User: The target is a bacterial ankyrin repeat domain-containing protein.

Target sequence: MSESLNAELVKDFVYHAHADLEKIKELLEKDPGLLNASWNWGNGDWETALGAAAHMGKRDIALFLLEKGARIDIFAAAMLGKLEIVKAIIEDDPEKIHIGPHTIPLIAHAKAGGEESLQVVRFLETFQR

Starting minibinder: SMNHQEKVEFALEIVRRFMAFGPENQKKGIDLYFAMRKGNYARAIELSKEIKGLVTDKTLIAQIEELISELRQ

Backbone model:
């Protein structure tokens, strides 16, 4: 399998995952290899499209990416309100409660998910005590 | 007042609310967020002023003015 990805396409994919579902669909059709690709915005600030959608609270983009087989992580799980996934990860490695990519803490991802993610917010608040 | 992380989180809330008003707001919203994320506060102030001129929601305008004030410190 070729792992040569067009760097500009990877950057565009991750950039547009912050807000633009139509563009994400277009780019993924061009190159399915973009799905789990990561872009370095500089100084090790690595980001995937799913990560971008997660901290922006873009539920539609996150769900589309997951439907296509994107690898879920704790940040997307928190934003989407997937309490069982968040609990399982934190119980397996409690230090993960402190992680926060791009200066955005885990609980901020849960809050970005709105009403559907309130149980995750409450869990994280109680666990951090 | 706010440290860098608090400023980024505050700006992210502004950006999400701004972009919720329509797809035409996506580019400026994302540009503001990335300026904040990279610590380019001069650019973030410039973008915040542009965004303020496009918004009529008074609560959001007040938030944008607060962000600009915080970034000037």
């Amino acid at each position: 399998m070729s792992e040569s990805l067009n760097a500009e396409l990877v950057k565009d994919f991750v950039y547009h995952a912050h807000a633009d579902l139509e563009k994400i669909k277009e780019l993924l059709e061009k190159d399915p290899g973009l799905l789990n690709a990561s872009w370095n915005w500089g100084n090790g600030d690595w980001e995937t499209a799913l990560g971008a959608a997660a901290h922006m609270g873009k539920r539609d983009i996150a769900l589309f990416l997951l439907e296509k087989g994107a690898r879920i992580d704790i940040f997307a799980a928190a934003m989407l309100g997937k309490l069982e996934i968040v609990k399982a990860i934190i119980e397996d490695d409690p230090e993960k409660i402190h992680i926060g990519p791009h200066t955005i803490p885990l609980i901020a991802h849960a809050k970005a998910g709105g009403e559907e993610s309130l149980q995750v917010v409450r869990f994280l608040e109680t666990f951090q005590r | 007042s706010m440290n860098h992380q608090e400023k980024v989180e505050f700006a992210l809330e502004i950006v999400r609310r701004f972009m919720a008003f329509g797809p035409e707001n996506q580019k400026k919203g994302i540009d503001l967020y990335f300026a904040m994320r990279k610590g380019n506060y001069a650019r973030a102030i410039e973008l915040s002023k542009e965004i303020k001129g496009l918004v009529t929601d008074k609560t959001l305008i007040a938030q944008i003015e607060e962000l600009i004030s915080e970034l000037r410190q």

All structures and binding outcomes here are computed predictions, not measurements.

Does p.Val15Tyr in the binder improve recognition of the target?

Model: No, predicted recognition worsens. Val15, in binder helix 1, only grazes target Met56. Tyrosine packs there and hydrogen-bonds to the target's His18 backbone, but binder Arg16 loses Met56 and binder Met19 loses target Ala19. The ring may crowd its neighbors.

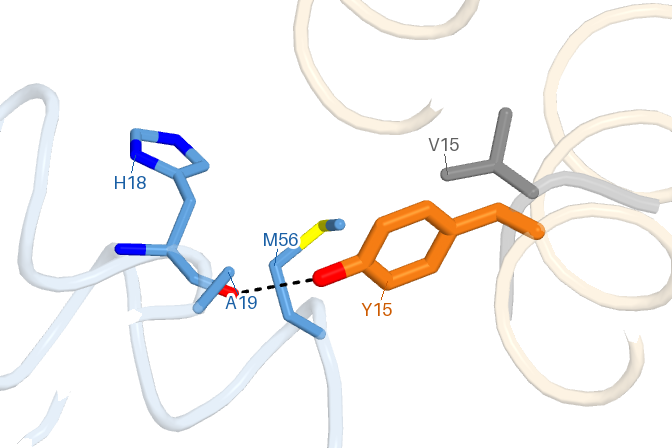
Binder p.Val15Tyr near target His18, Ala19 and Met56, with the old side chain gray, the new orange and target residues blue. Each close-up shows one of several predicted models, with close polar atoms joined by dashes; a bond that most other predictions lack is treated as absent in the text.

User: Is p.Glu9Met/p.Arg16Met enhancing, neutral or detrimental for affinity?

Model: Detrimental, as modelled. In helix 1, position 9 trades target Pro105 for Ile104 and Ala108. Position 16 keeps target Met56 but loses Ala112 and a hydrogen bond to the His55 backbone. Either mutation could be responsible.

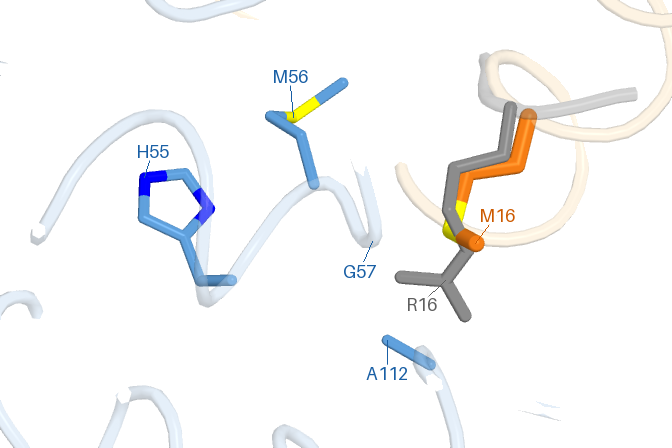
Binder p.Arg16Met near target His55, Met56 and Ala112.

User: Can you tell me whether p.Val15Phe/p.Arg37Gly damages the interface?

Model: Yes, binding is expected to suffer. Arg37, in helix 2, forms salt bridges with target Asp45 and Glu47 and a hydrogen bond with His102, all lost with glycine. Binder Phe15 reaches target His55 and the binder shifts position, so the effects are hard to separate.

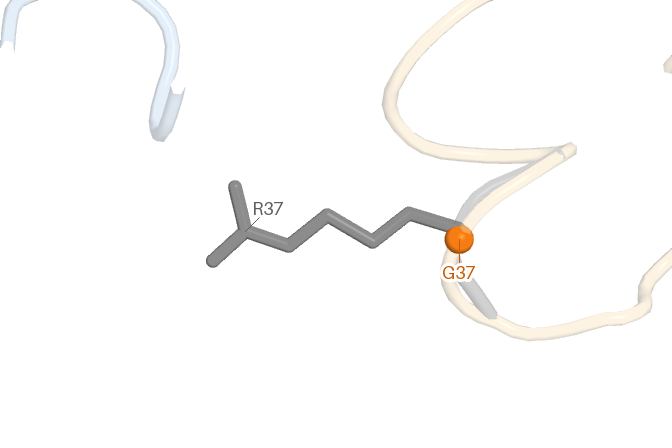
Binder p.Arg37Gly, with the parent laid onto the new pose.

User: Suppose someone swaps in p.Gln5Lys/p.Arg37Leu. Is that an upgrade?

Model: No, a predicted downgrade. Position 5 in helix 1 stays at the fringe, near target Thr103. Leu37 still rests on target His102 but cannot pair with the two acids, a plausible cause that this double mutation does not isolate.

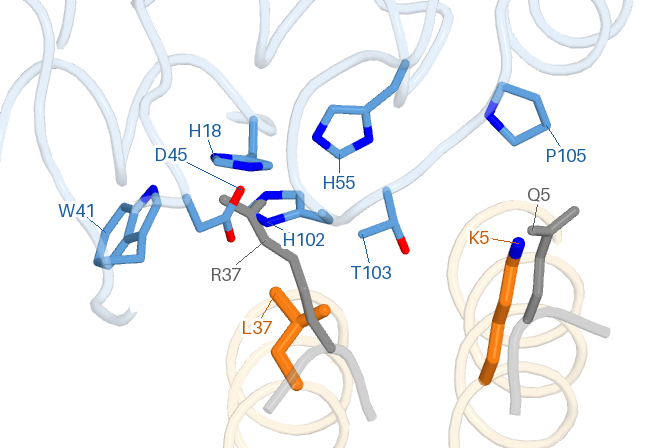
Binder p.Gln5Lys/p.Arg37Leu near target Asp45, His102 and Thr103.

User: Would you keep p.Gln26Arg or drop it?

Model: Either way; predicted binding hardly shifts. This helix 2 position retains its hydrogen bond to the target's Ala19 backbone and adds a salt bridge to Asp20, perhaps offset by the cost of shedding water. The starting design remains the parent.

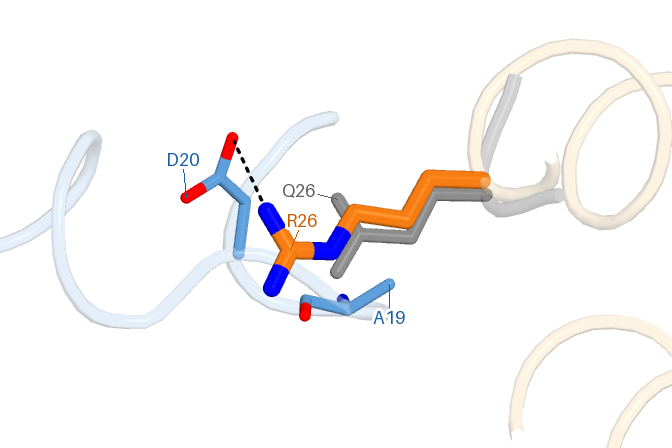
Binder p.Gln26Arg near target Ala19 and Asp20.

User: Does p.Ile30Leu confer improved recognition?

Model: Yes, predicted recognition improves, and this design becomes the parent. Leu30 in helix 2 keeps target Tyr15 and His18 while giving up Ala19. No added contact explains the gain, though leucine generally suits a helix better than beta-branched isoleucine.

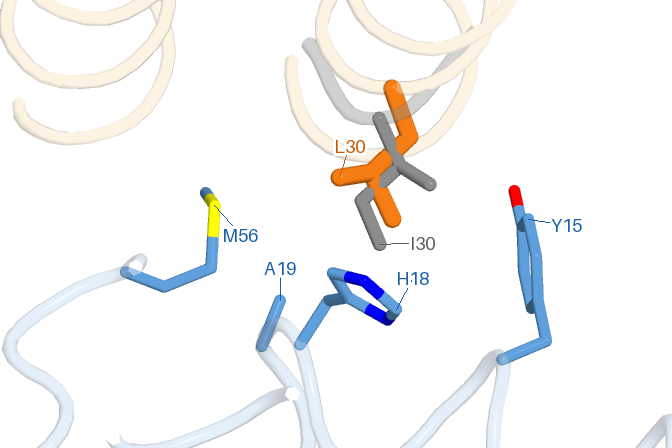
Binder p.Ile30Leu near target Tyr15, His18 and Ala19.

User: Classify p.Leu12Phe: enhancing, neutral or detrimental?

Model: Detrimental in the prediction. Leu12 in helix 1 lies against target His55 and Met56, whereas phenylalanine finds no lasting contact. The rigid ring probably fits this space poorly.

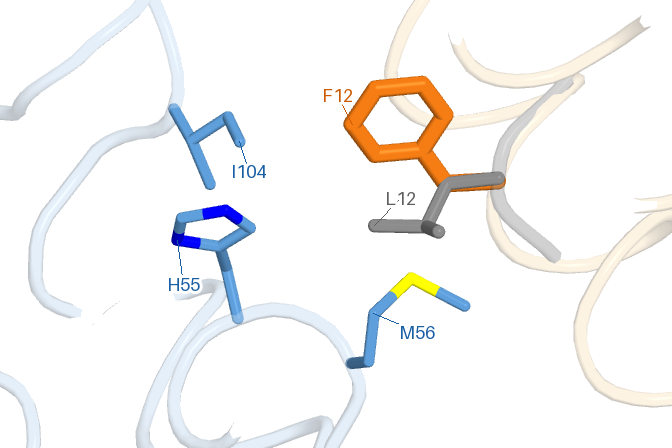
Binder p.Leu12Phe near target His55, Met56 and Ile104.

User: Can you say whether p.Leu30Asn damages the interface?

Model: Yes, predicted binding suffers badly. Asparagine keeps target Tyr15 but loses His18. A small polar amide seems a poor replacement for a hydrophobic chain against these rings.

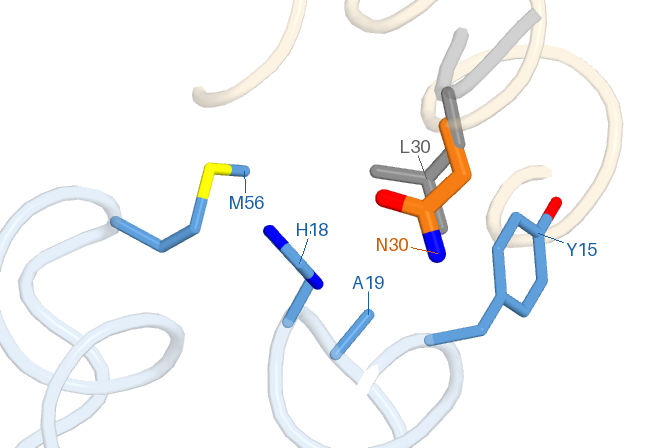
Binder p.Leu30Asn near target Tyr15 and His18.

User: Suppose p.Tyr33His goes in. Would that be an upgrade?

Model: Yes, a large predicted upgrade, and it joins Leu30 in the parent. Tyr33 in helix 2 touches target His18, His55 and Met56 and hydrogen-bonds to His55. Histidine keeps only the His55 packing. The contacts do not explain the gain; possibly the smaller ring sits with less strain.

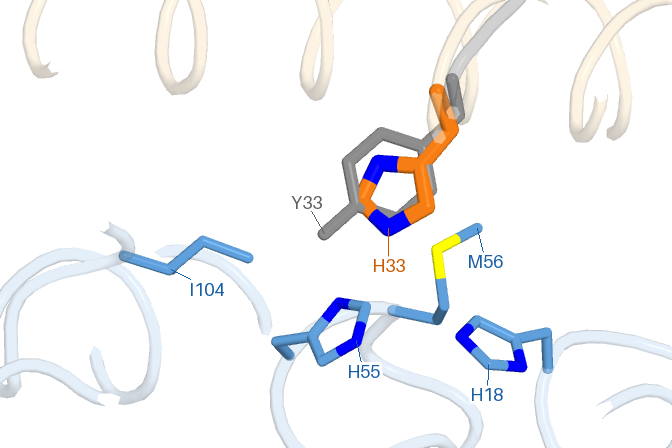
Binder p.Tyr33His near target His18, His55 and Met56.

User: Keep or drop p.Gln5Trp/p.Leu30Met?

Model: Drop it; modelled binding suffers. Trp5 leaves target Pro105 to spread over Pro101 through Ile104, hydrogen-bonding to the Pro101 backbone. Met30 retains target Tyr15 and His18. Binder Arg37 loses target His102, perhaps displaced by the tryptophan.

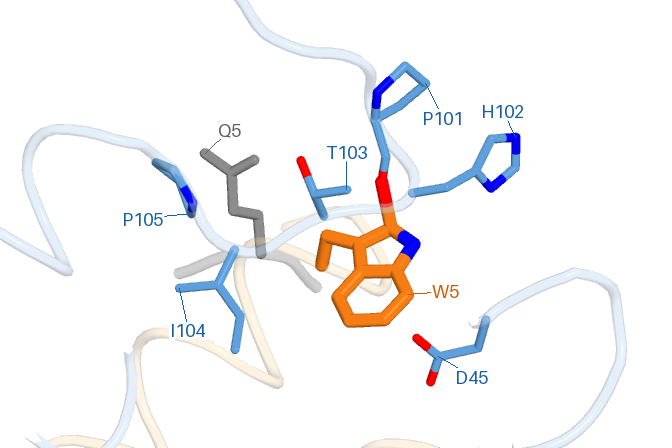
Binder p.Gln5Trp near target Pro101 through Pro105.

User: Does p.Leu30Met alone improve recognition?

Model: No, predicted recognition is about the same, so the parent keeps leucine. Methionine, also hydrophobic and comfortable in a helix, covers target Tyr15 and His18 too. This points to Trp5 as the previous design's liability.

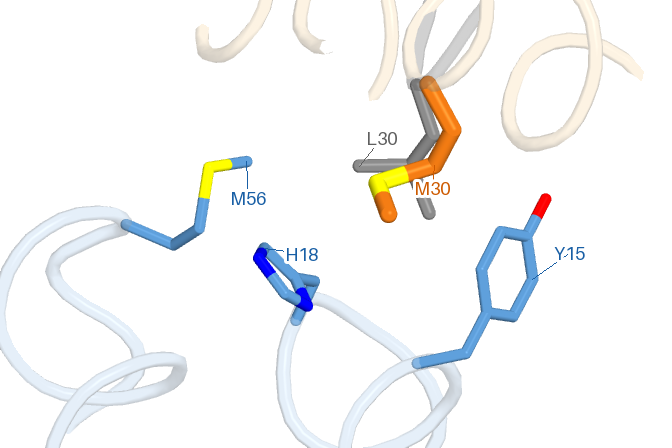
Binder p.Leu30Met near target Tyr15, His18 and Met56.

User: How would you classify the effect of p.Gln5Leu/p.Phe34Met?

Model: Strongly detrimental to computed affinity. Position 5 moves from target Pro105 to Thr103. Phe34 in helix 2 spans target Tyr15, His18 and Trp41, while methionine reaches only Trp41. Lost aromatic packing is the likelier cause, though neither mutation appears alone.

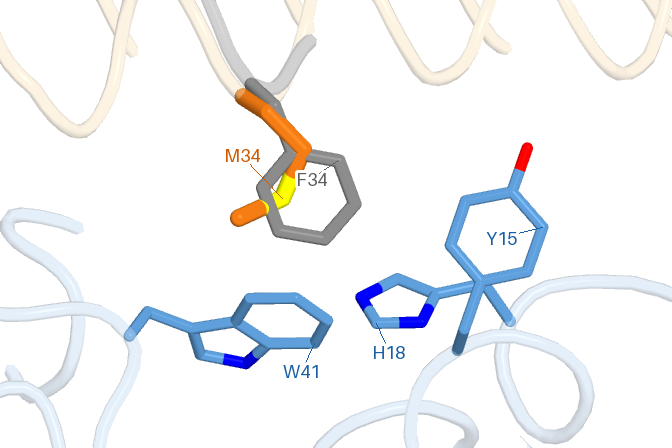
Binder p.Phe34Met near target Tyr15, His18 and Trp41.

User: Would p.Val8Ile/p.Val15Trp damage the interface?

Model: Yes, binding is predicted to suffer greatly. In helix 1, both valines only skim the target. Ile8 now packs against target Thr103 and Ile104, and Trp15 against target Met56, but binder Arg16 and Met19 both lose Met56. This resembles the crowding suspected with p.Val15Tyr, although Ile8 may contribute.

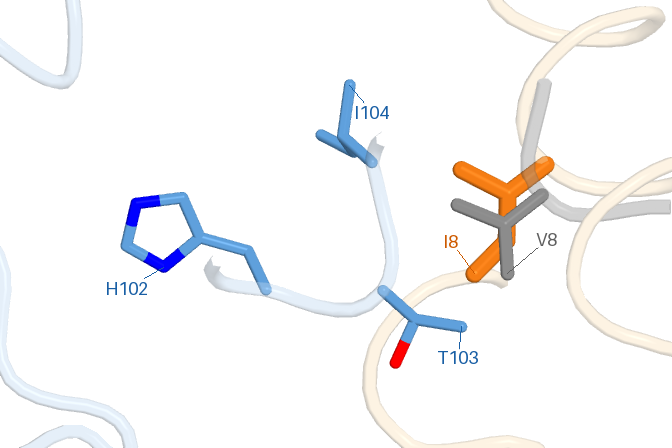
Binder p.Val8Ile near target His102, Thr103 and Ile104.

User: Suppose someone swaps in p.Arg16Tyr. An upgrade?

Model: No, a computed downgrade. Tyrosine keeps target Met56 and Ala112 and adds a hydrogen bond to the His55 backbone, so the contacts leave the decline unexplained. The site may prefer a flexible, positively charged chain.

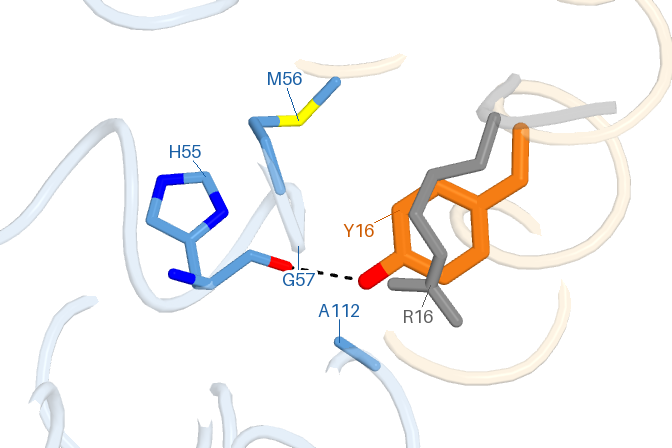
Binder p.Arg16Tyr near target His55, Met56 and Ala112.

User: Would you keep p.His4Tyr/p.Arg16Lys or drop it?

Model: Either way; predicted binding holds, and the parent stays. Tyr4 in helix 1 settles on target Thr103, which histidine only brushes. Lys16 keeps target Met56, loses Ala112 and bonds to the His55 backbone. That fits a preference for positive charge, unless Tyr4 masks a loss.

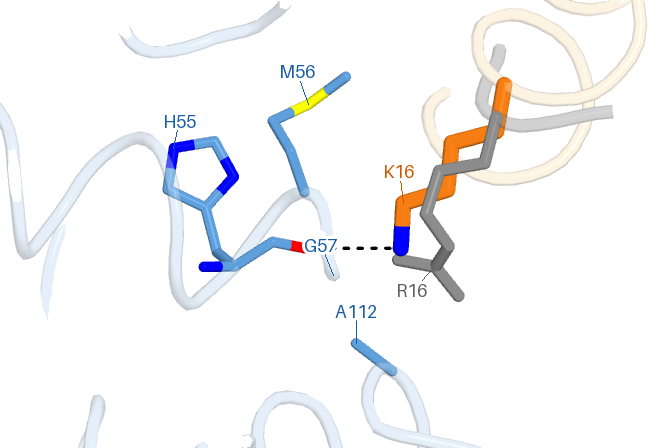
Binder p.Arg16Lys near target His55, Met56 and Ala112.

User: Does p.Glu9Val/p.Gln26Asn confer improved recognition?

Model: Yes, modelled recognition improves, and both mutations enter the parent. Position 9 still meets target Pro105 and Ala108, position 26 still meets target Ala19, and binder Leu30 gains target Met56. Valine may suit its nonpolar patch better than charged glutamate, but the credit belongs to the pair.

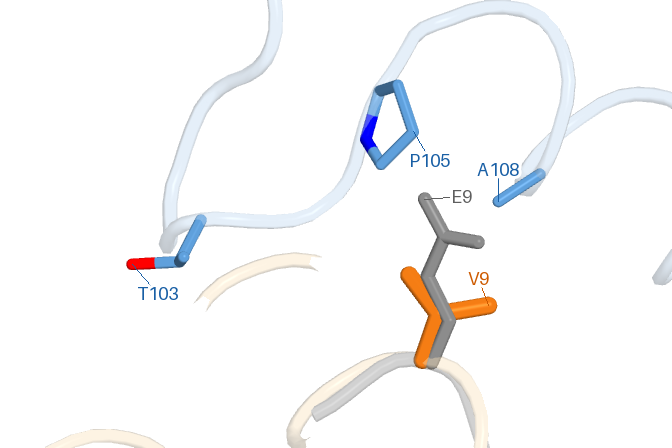
Binder p.Glu9Val near target Thr103, Pro105 and Ala108.

User: Classify p.Leu30Pro: enhancing, neutral or detrimental?

Model: Severely detrimental, as predicted. Proline keeps target His18 but loses Tyr15 and Met56. Lacking a backbone amide hydrogen, it probably also disturbs helix 2.

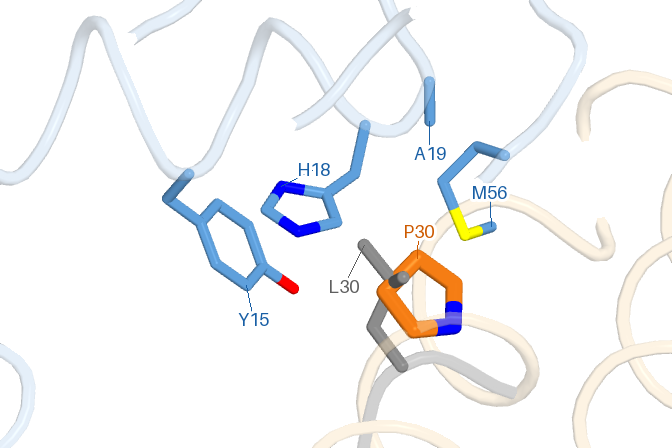
Binder p.Leu30Pro near target Tyr15, His18 and Met56.

User: Can you tell me whether p.Val8Met damages the interface?

Model: No, binding is expected to hold. Methionine keeps target Thr103 and reaches Ile104, while binder Leu30 loses target Met56. The changes may cancel, and the parent retains valine.

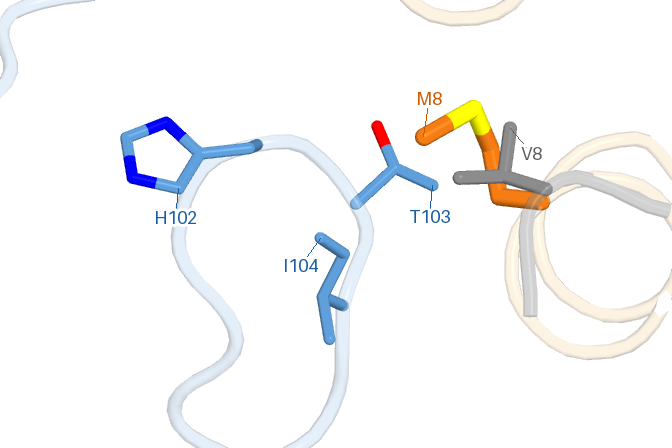
Binder p.Val8Met near target His102, Thr103 and Ile104.

User: Which design ranks best overall?

Model: The one carrying p.Glu9Val/p.Gln26Asn/p.Ile30Leu/p.Tyr33His. Its predicted binding is far better than the starting design's, and its interface is modelled with confidence.

Final sequence: SMNHQEKVVFALEIVRRFMAFGPENNKKGLDLHFAMRKGNYARAIELSKEIKGLVTDKTLIAQIEELISELRQ

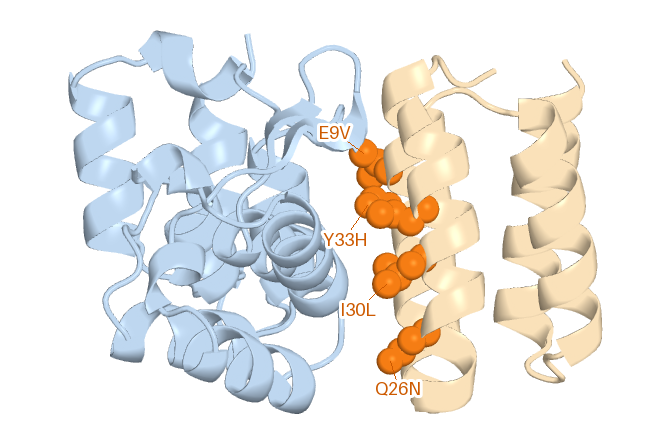
The final complex, with the target pale blue, the binder pale orange and the mutated side chains as orange spheres.

User: What does this target want from a binder?

Model: On binder helix 2, the predictions favor leucine or methionine at 30 against target Tyr15 and His18, and histidine over tyrosine at 33 beside target His55. Paired mutations also suggest keeping aromatic Phe34 against target Tyr15, His18 and Trp41, and positive Arg37 against target Asp45 and Glu47.

On helix 1, they favor leucine at 12, a small valine at 15, and arginine or perhaps lysine at 16 over target Met56. Nonpolar Val9, facing target Pro105 and Ala108, is favored together with Asn26 on helix 2.

They disfavor aromatic rings at binder positions 12, 15 and 16, tryptophan at 5, and asparagine or proline at 30. Extra contacts alone are a poor guide, especially when a bulky side chain gains them at its neighbors' expense.